The target is an ABM domain-containing protein from Actinomycetota.

Target sequence: MAPARGLANAAWPWCNDLSACPPWARPKEGLRPMSQTVQVVFPCKEGQGAGLVAGLKSALVETRAFEGCESVEVYTDADAPDRVVLWEKFAKRANHEAYMAWRIETGLPEMLAPILTGDLQITYLTNHPDI

Starting antibody Fv, numbered sequentially along each chain: VH: EVQLVESGGGVVQPGGSLRLSCAVSGFTSDLYTLHWVRQAPGKGLDWVSLIYSTGDITYYADSVKGRFTISRDSSKNSLYLQMNSLRTEDTALYYCAKVILSKSVRDPTLEVIWGQGTMVTVSS VL: DIQMTQSPSSLSASVGDRVTITCRASQSIGSALNWYQQKPGKAPKLLIYVASNLASGVPSRFSGSGSGTDFTLTISSLQPEDFATYYCQQRSGYTSTFGPGTKVDIK

Predicted starting complex, target first:
């Protein structure tokens, strides 16, 4: 049944019968453990963002090798290029916390001190895979 | 106040096994790691192993890989070192240590809290 | 594992002397090097972390320098309470290694 219908049984965005849903409105096939997505923002001093991005090429080699790291993507804010954004995926939040402990213990704060205007802005994101 | 107390040391023959414990008291909301460090009588410090606060991520010195296992039980606030296939060169005072790190990159802090150690003697 | 050496293995000095201890890593460790002080019968005490940061409560006569493979601990004016053994510790990778120690004795 596909009601061309009033609001209570509208086929979108909540379908009561999967066979009646268009493909893009159906739940994803199967369930699997979801990675922890982490957004990390580096608030760089004026003119320092490009240098940080260049330095990340070598620094992220060890990041990508750290236990539980699945991916790291690097962006700059198009309207504020000294705001550098990393989009990261780790197997679990705990893996990223261990990674941060390792980096802090091994000199990350000392490396970043001349570059940043504030602390790293770390956001642990909740997945919404059915949207 | 964070305090660490080791126990479980003793005398054991080569090839034997022993399990050390470290009672970790005091709450911390900061990041931390837990370590085992040993010191043979009259000798220097020898790093053994670490575990991150999550309990899942561990690393070992080459000299103990495959023989020693670090673990923790967060419900009991305890750190363990299972030592198997013990050798005479494993004879040492075994310390546990907690490295406490602030999350801040702008105002970082680092502290290391040590226990008093527990003696392990491996002799025939 | 990364090998660490220290020089000298021991030294004798008088109160007021400037003391320099060196530590060398078998490969680059960036700045990930700590210094500890240990007195007989006591647990070690952290002095310097990440090459040059002074730990809380440590007197300013202690300083650290270096990067890469070569590191130095300096005591600018030796005090009676500074007679101890000093260890460097690398923390660059996922594991750690202590140096063999430098004993500082009364002359």
């Amino acid at each position: 049944m596909a009601p061309a219908r009033g609001l209570a049984n509208a086929a979108w965005p909540w379908c009561n019968d999967l066979s009646a849903c268009p493909p893009w409105a159906r739940p994803k096939e199967g369930l699997r453990p979801m990675s922890q997505t982490v957004q990390v923002v580096f608030p760089c001093k004026e003119g320092q963002g490009a240098g940080l991005v260049a330095g990340l090429k070598s620094a992220l080699v060890e990041t990508r090798a750290f236990e539980g790291c699945e991916s790291v993507e690097v962006y700059t804010d198009a309207d504020a290029p000294d705001r550098v954004v990393l989009w990261e995926k780790f197997a679990k939040r705990a893996n990223h916390e261990a990674y941060m402990a390792w980096r802090i213990e091994t000199g990350l704060p000392e490396m970043l001190a001349p570059i940043l205007t504030g602390d790293l802005q770390i956001t642990y994101l909740t997945n919404h895979p059915d949207i | 106040e964070v305090q660490l107390v080791e126990s479980g040391g003793g005398v054991v023959q080569p090839g034997g096994s022993l399990r050390l414990s470290c009672a970790v008291s005091g709450f911390t909301s900061d990041l931390y790691t837990l370590h085992w460090v040993r010191q043979a009588p009259g000798k220097g410090l020898d790093w053994v192993s670490l575990i991150y606060s999550t309990g899942d991520i561990t690393y070992y010195a080459d000299s103990v890989k495959g023989r020693f296992t670090i673990s923790r039980d967060s419900s009991k606030n305890s750190l363990y070192l299972q030592m198997n296939s013990l050798r005479t060169e494993d004879t040492a005072l075994y310390y546990c240590a907690k490295v406490i790190l602030s999350k801040s990159v702008r105002d970082p802090t680092l502290e290391v809290i040590w226990g008093q150690g527990t003696m392990v003697t491996v002799s025939s | 594992d990364i090998q660490m050496t220290q020089s000298p293995s021991s030294l004798s000095a008088s109160v007021g002397d400037r003391v320099t201890i060196t530590c060398r890593a078998s490969q680059s460790i960036g700045s990930a090097l700590n210094w500890y002080q240990q007195k007989p019968g006591k647990a070690p005490k952290l002095l310097i972390y990440v090459a040059s940061n002074l730990a809380s409560g440590v007197p300013s006569r202690f300083s650290g320098s270096g990067s890469g493979t070569d590191f130095t601990l300096t005591i600018s004016s030796l005090q009676p309470e500074d007679f101890a053994t000093y260890y460097c510790q690398q923390r660059s990778g996922y594991t750690s290694t202590f140096g063999p120690g430098t004993k500082v004795d009364i002359k």

None of these binders has been made or tested; all structures and binding effects are predictions.

## Variant 1

Q: Before I order heavy tyrosine 52 to arginine, heavy threonine 54 to leucine and light alanine 32 to leucine, do they hurt binding?

A: Yes, predicted binding suffers badly, and the start remains the working design. Originally, heavy Tyr52 rests on target Ala98 and Ala101, heavy Thr54 on target Ala94, and light Ala32 on target Thr106. The variant has no reliable placement, perhaps because these close fits resist reshaping.

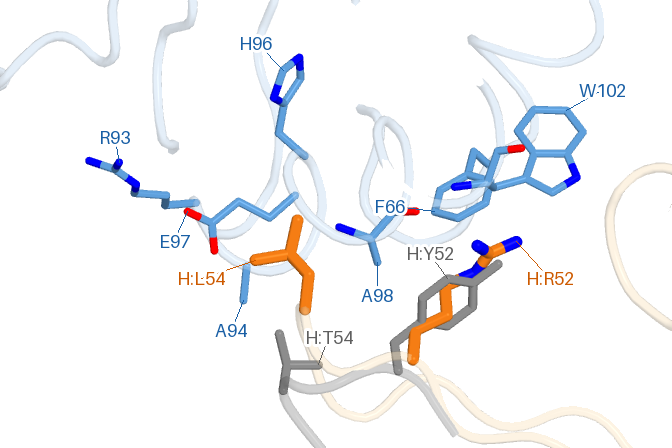
Heavy tyrosine 52 to arginine and threonine 54 to leucine, overlaid on the earlier pose (old gray, new orange), near target Ala94 and Ala98 (blue). Throughout, dashed lines are the polar contacts of just the one model drawn; the discussion ignores those that don't recur across predictions.

## Variant 2

Q: Should heavy threonine 54 to asparagine with heavy serine 104 to methionine be avoided?

A: Yes, predicted binding drops sharply. Heavy Ser104, in CDR-H3, hydrogen-bonds to target Asp119 in the working design. With both swaps no dependable complex emerges, and neither can be blamed alone.

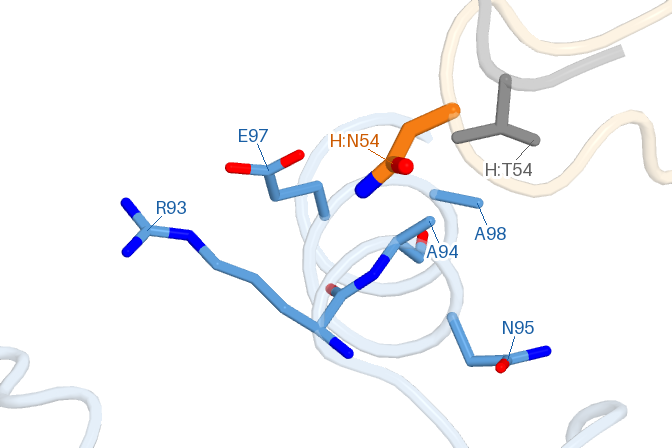
Heavy threonine 54 to asparagine, overlaid on the earlier pose near target Ala94 and Glu97.

## Variant 3

Q: Would heavy tyrosine 59 to arginine with light tyrosine 49 to glutamine compromise the binder's hold?

A: Yes, the modelled hold weakens. Heavy Arg59 turns a faint contact with target Glu67 into a salt bridge, while light framework position 49 still grazes target Glu110. These contacts do not explain the decline.

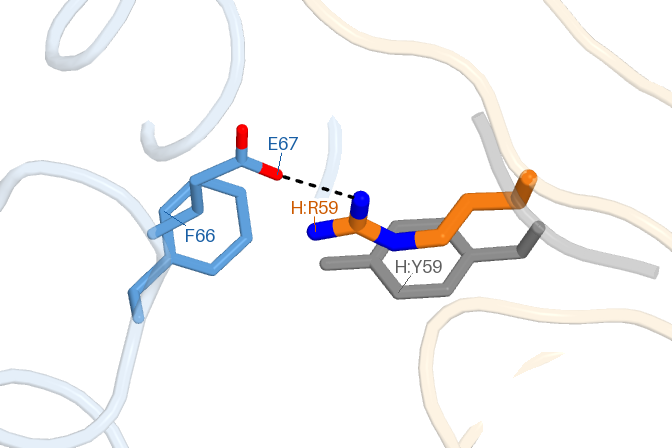
Heavy tyrosine 59 to arginine, beside target Phe66 and Glu67.

## Variant 4

Q: Do heavy tyrosine 52 to arginine, heavy threonine 54 to aspartate and light asparagine 53 to valine hurt binding?

A: Yes, computed binding suffers. Heavy Arg52 keeps tyrosine's packing partners, but light Val53 cannot keep the hydrogen bond to target Glu110. Heavy Asp54 sits near target Glu97, possibly repelling it, and heavy Asp56 loses its salt bridge to target Lys92.

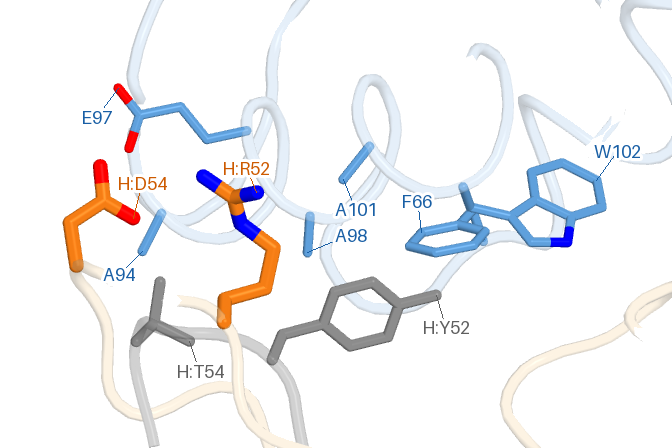
Heavy tyrosine 52 to arginine and threonine 54 to aspartate, near target Glu97, Ala98 and Ala101.

## Variant 5

Q: Should heavy valine 105 to glutamate be avoided?

A: Yes, expected binding falls steeply. Heavy Val105 nestles against target Pro109, Asp119 and Leu120, its backbone hydrogen-bonding to that aspartate. Glutamate yields no trustworthy pose, probably because negative charge suits neither the greasy neighbors nor the acidic one.

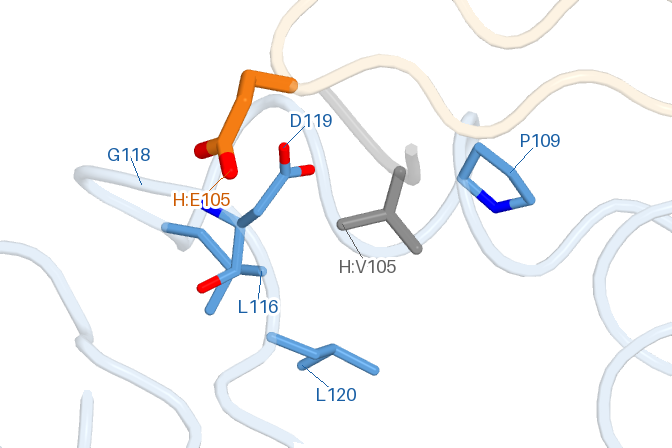
Heavy valine 105 to glutamate, overlaid on the earlier pose among target Pro109, Asp119 and Leu120.

## Variant 6

Q: Would heavy leucine 101 to methionine with light asparagine 53 to histidine loosen the hold?

A: Yes, it is predicted to loosen. Methionine retains leucine's contacts with target Ala101, Ile104 and Glu105. However, light His53 gives up the hydrogen bond to target Glu110, and heavy Lys103 approaches the similarly charged target Arg93. Either could contribute.

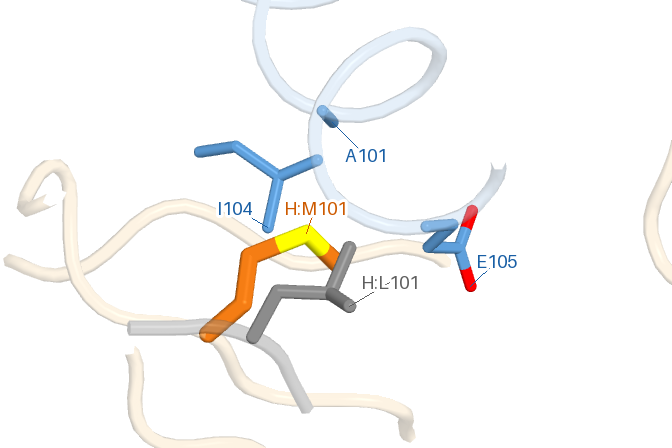
Heavy leucine 101 to methionine, against target Ala101, Ile104 and Glu105.

## Variant 7

Q: Before I order heavy tyrosine 52 to tryptophan, heavy serine 102 to tryptophan and light tyrosine 94 to lysine, do they harm binding?

A: Yes, predicted binding suffers greatly, and the antibody finds no convincing position. The swaps add bulk to the heavy loops and remove the light Tyr94 ring that lies against target Phe66 and Trp102. Their effects cannot be separated.

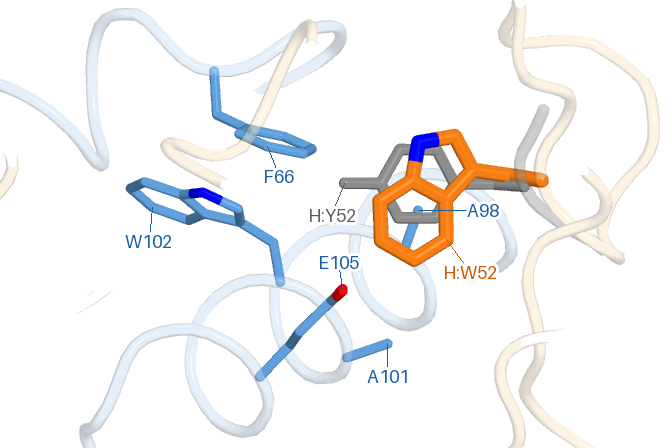
Heavy tyrosine 52 to tryptophan, near target Ala98, Ala101 and Trp102.

## Variant 8

Q: Should light serine 31 to asparagine with light glycine 93 to methionine be avoided?

A: No, the pair boosts predicted binding and enters the working design. Light Gly93 offers a backbone hydrogen bond to target Trp102, whereas methionine spreads across target Glu62, Ala65, Phe66 and Trp102. A flexible, nonpolar side chain plausibly suits this aromatic patch. Light position 31 makes no lasting contact either way, though its contribution cannot be excluded.

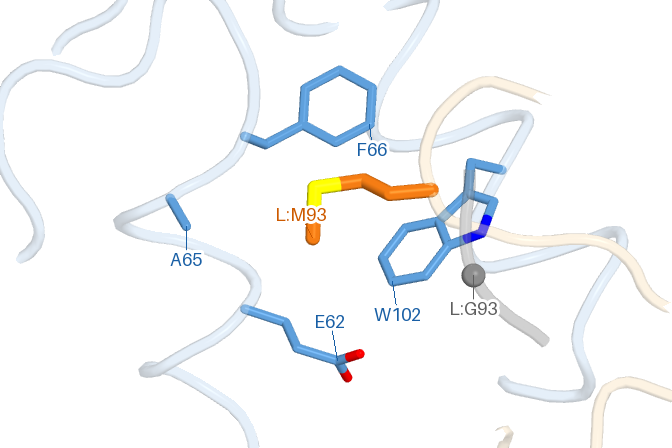
Light glycine 93 to methionine, among target Glu62, Ala65, Phe66 and Trp102.

## Variant 9

Q: Would heavy threonine 54 to serine, heavy lysine 103 to proline and light serine 92 to glycine compromise the hold?

A: Unlikely; the modelled hold tightens, and all three are carried forward. Heavy Ser54 loses threonine's hydrogen bond to target Glu97, heavy Pro103 has less contact with target Ile104, and light Gly92 keeps the backbone bond to target Trp102. The contacts leave the gain unexplained, although proline may steady CDR-H3.

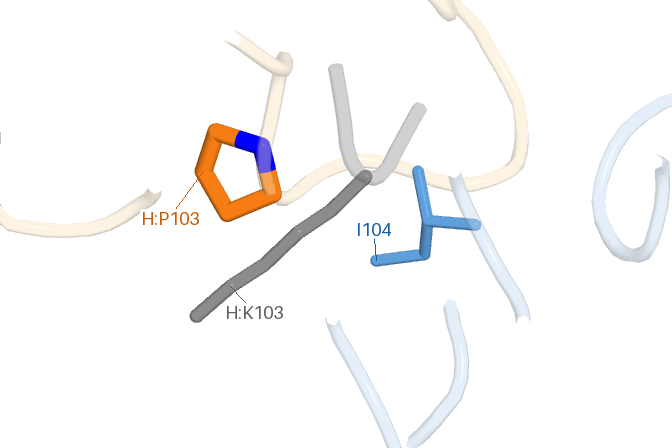
Heavy lysine 103 to proline, beside target Ile104.

## Variant 10

Q: Does heavy serine 104 to methionine hurt binding on its own?

A: Yes, computed binding suffers severely. Serine now only brushes target Asp119, yet methionine leaves no credible pose, as in variant 2. This stretch of loop may need a small or polar residue.

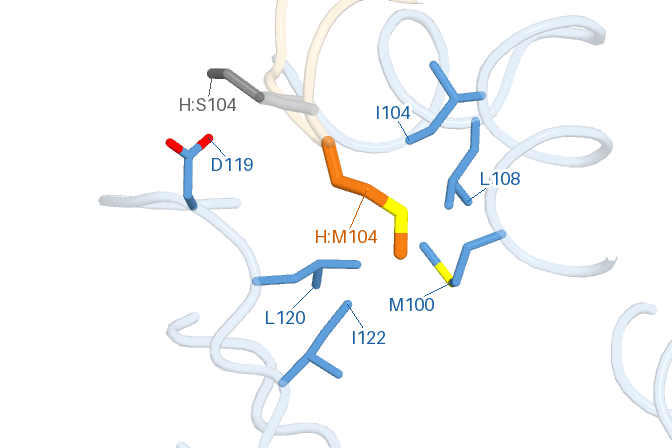
Heavy serine 104 to methionine, overlaid on the earlier pose near target Ile104, Asp119 and Leu120.

## Variant 11

Q: Should I avoid combining heavy valine 99 to phenylalanine, heavy serine 102 to lysine and light glycine 92 to leucine?

A: Yes, predicted binding plunges. Both heavy positions remain marginal contacts, while light Leu92 loses the backbone bond to target Trp102. Heavy Leu110 also parts from target Glu105, and light Met93 from target Glu62, suggesting that added bulk disturbs neighboring contacts.

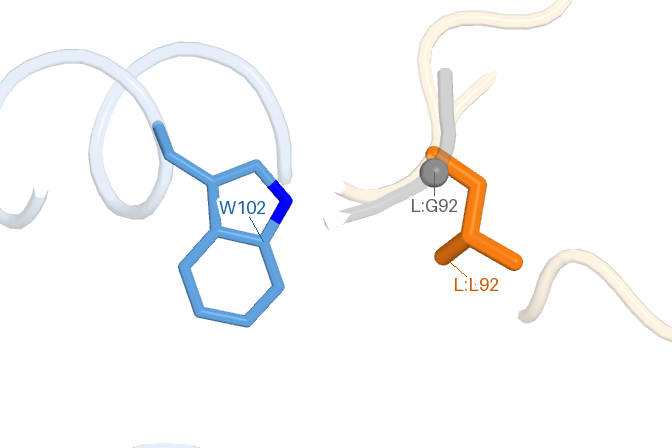
Light glycine 92 to leucine, beside target Trp102.

## Variant 12

Q: Would heavy leucine 31 to valine, heavy valine 99 to arginine and heavy arginine 106 to histidine weaken the hold?

A: Yes, the expected hold is far weaker, and the antibody sits differently. Heavy Arg99 gains a salt bridge to target Glu110, but heavy His106 loses arginine's hydrogen bond to the target Thr117 backbone. The new pairing apparently cannot compensate for the rearrangement.

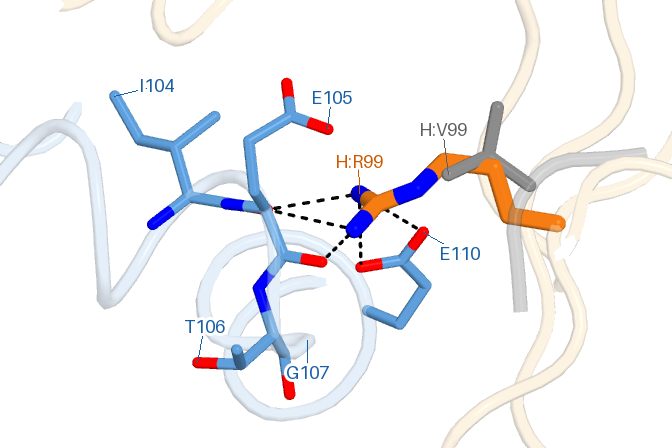
Heavy valine 99 to arginine near target Ile104 and Glu110, with the old binder overlaid on the new pose.

## Variant 13

Q: Before I order heavy aspartate 56 to leucine, does it hurt binding?

A: Yes, predicted binding is much poorer. Aspartate skims target Lys92 and Ala94; leucine skims only the alanine. Losing negative charge near the lysine may matter, but such faint contacts hardly explain so large a drop.

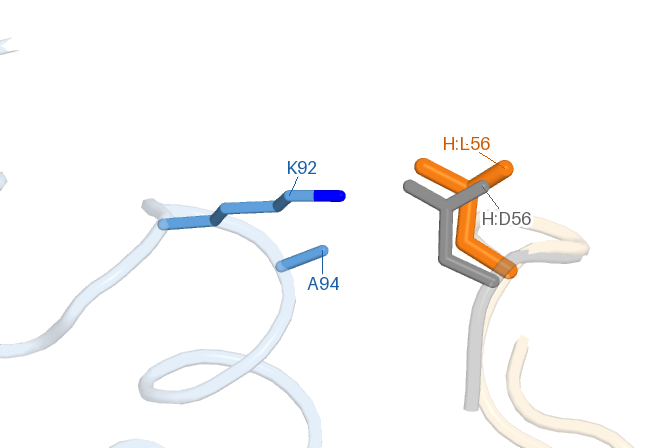
Heavy aspartate 56 to leucine, near target Lys92 and Ala94.

## Variant 14

Q: Should light asparagine 53 to aspartate with light tyrosine 94 to alanine be avoided?

A: Yes, modelled binding drops. Light Tyr94 leans on target Phe66 and Glu67 and hydrogen-bonds to the backbone of target Ala65 and Glu67; alanine keeps none of this. Light Asp53 also places negative charge beside target Glu110. Both swaps may be costly.

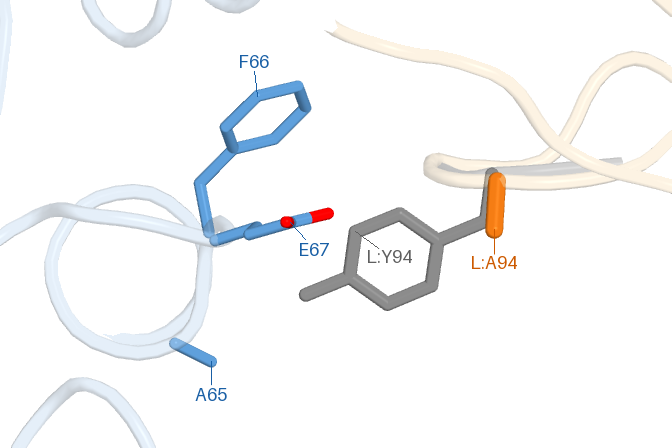
Light tyrosine 94 to alanine, near target Ala65, Phe66 and Glu67.

## Variant 15

Q: Would light glycine 92 to glutamate compromise the hold?

A: Yes, the computed hold slackens. This position loses its backbone bond to target Trp102, although light Arg91 gains one. The glutamate also lies near target Glu62, making repulsion a plausible cause.

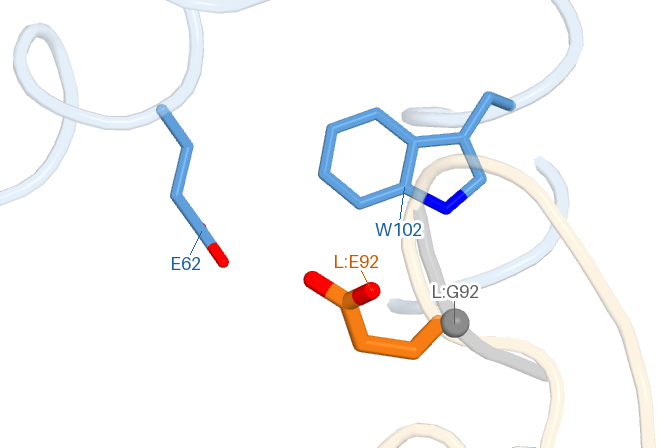
Light glycine 92 to glutamate, near target Glu62 and Trp102.

## Variant 16

Q: Does heavy leucine 31 to valine alone hurt binding?

A: No, it is predicted to be essentially neutral, and the working design keeps leucine. Either nonpolar side chain rests against target Ala101, so this swap alone is unlikely to explain variant 12.

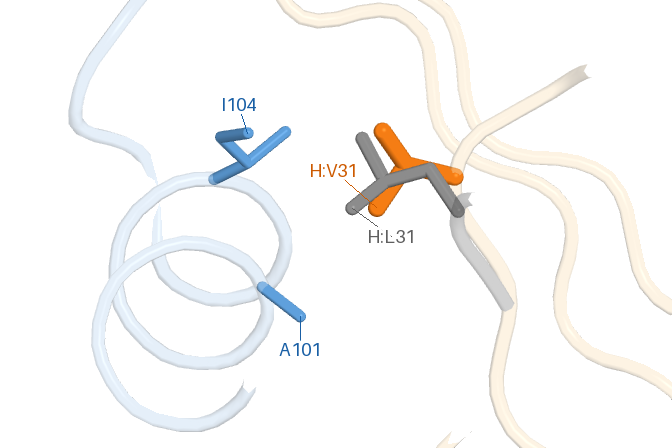
Heavy leucine 31 to valine, near target Ala101 and Ile104.

## Variant 17

Q: Should heavy threonine 109 to asparagine be avoided?

A: No, it improves predicted binding and joins the working design. Threonine has no stable target contact, while asparagine just reaches target Glu110, and heavy Leu101 stops packing against target Ile104. These contacts do not account for the gain; CDR-H3 may settle differently.

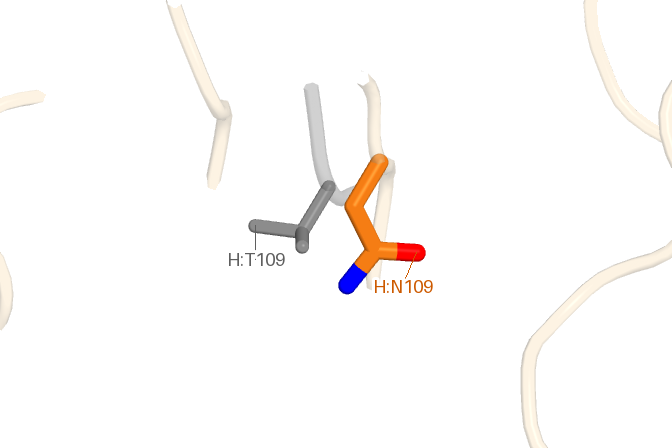
Heavy threonine 109 to asparagine, with no target residue close enough to show.

## The resulting design

The best design is variant 17, which carries the swaps from variants 8, 9 and 17 and is predicted to bind far better than the start.

Final sequence: VH: EVQLVESGGGVVQPGGSLRLSCAVSGFTSDLYTLHWVRQAPGKGLDWVSLIYSSGDITYYADSVKGRFTISRDSSKNSLYLQMNSLRTEDTALYYCAKVILSPSVRDPNLEVIWGQGTMVTVSS VL: DIQMTQSPSSLSASVGDRVTITCRASQSIGNALNWYQQKPGKAPKLLIYVASNLASGVPSRFSGSGSGTDFTLTISSLQPEDFATYYCQQRGMYTSTFGPGTKVDIK

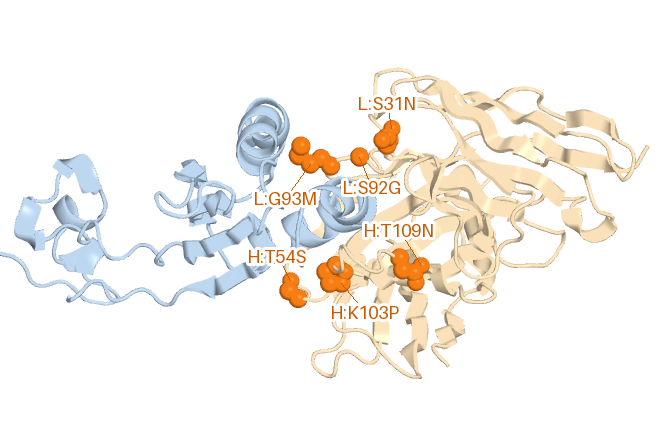
The final complex, with the target pale blue, the binder pale orange and the changed side chains as orange spheres.

## What this target wants

The predictions favor nonpolar packing along the target helix from Ala94 to Thr106, supplied by heavy Tyr52, Ile57, Leu101 and Leu110, with leucine or valine at heavy position 31. Positively charged light Arg91 pairs with target Glu105. Around target Phe66 and Trp102, they favor tiny light Gly92, flexible, hydrophobic light Met93 and aromatic light Tyr94. In CDR-H3, they favor small heavy Ser104, nonpolar heavy Val105 beside target Pro109, and asparagine at heavy position 109.

They disfavor negative charge at heavy position 105 or light position 92, methionine at heavy position 104, and leucine in place of heavy Asp56. They also caution against treating faintly touching residues as free to change, or taking a new salt bridge as proof of a better design.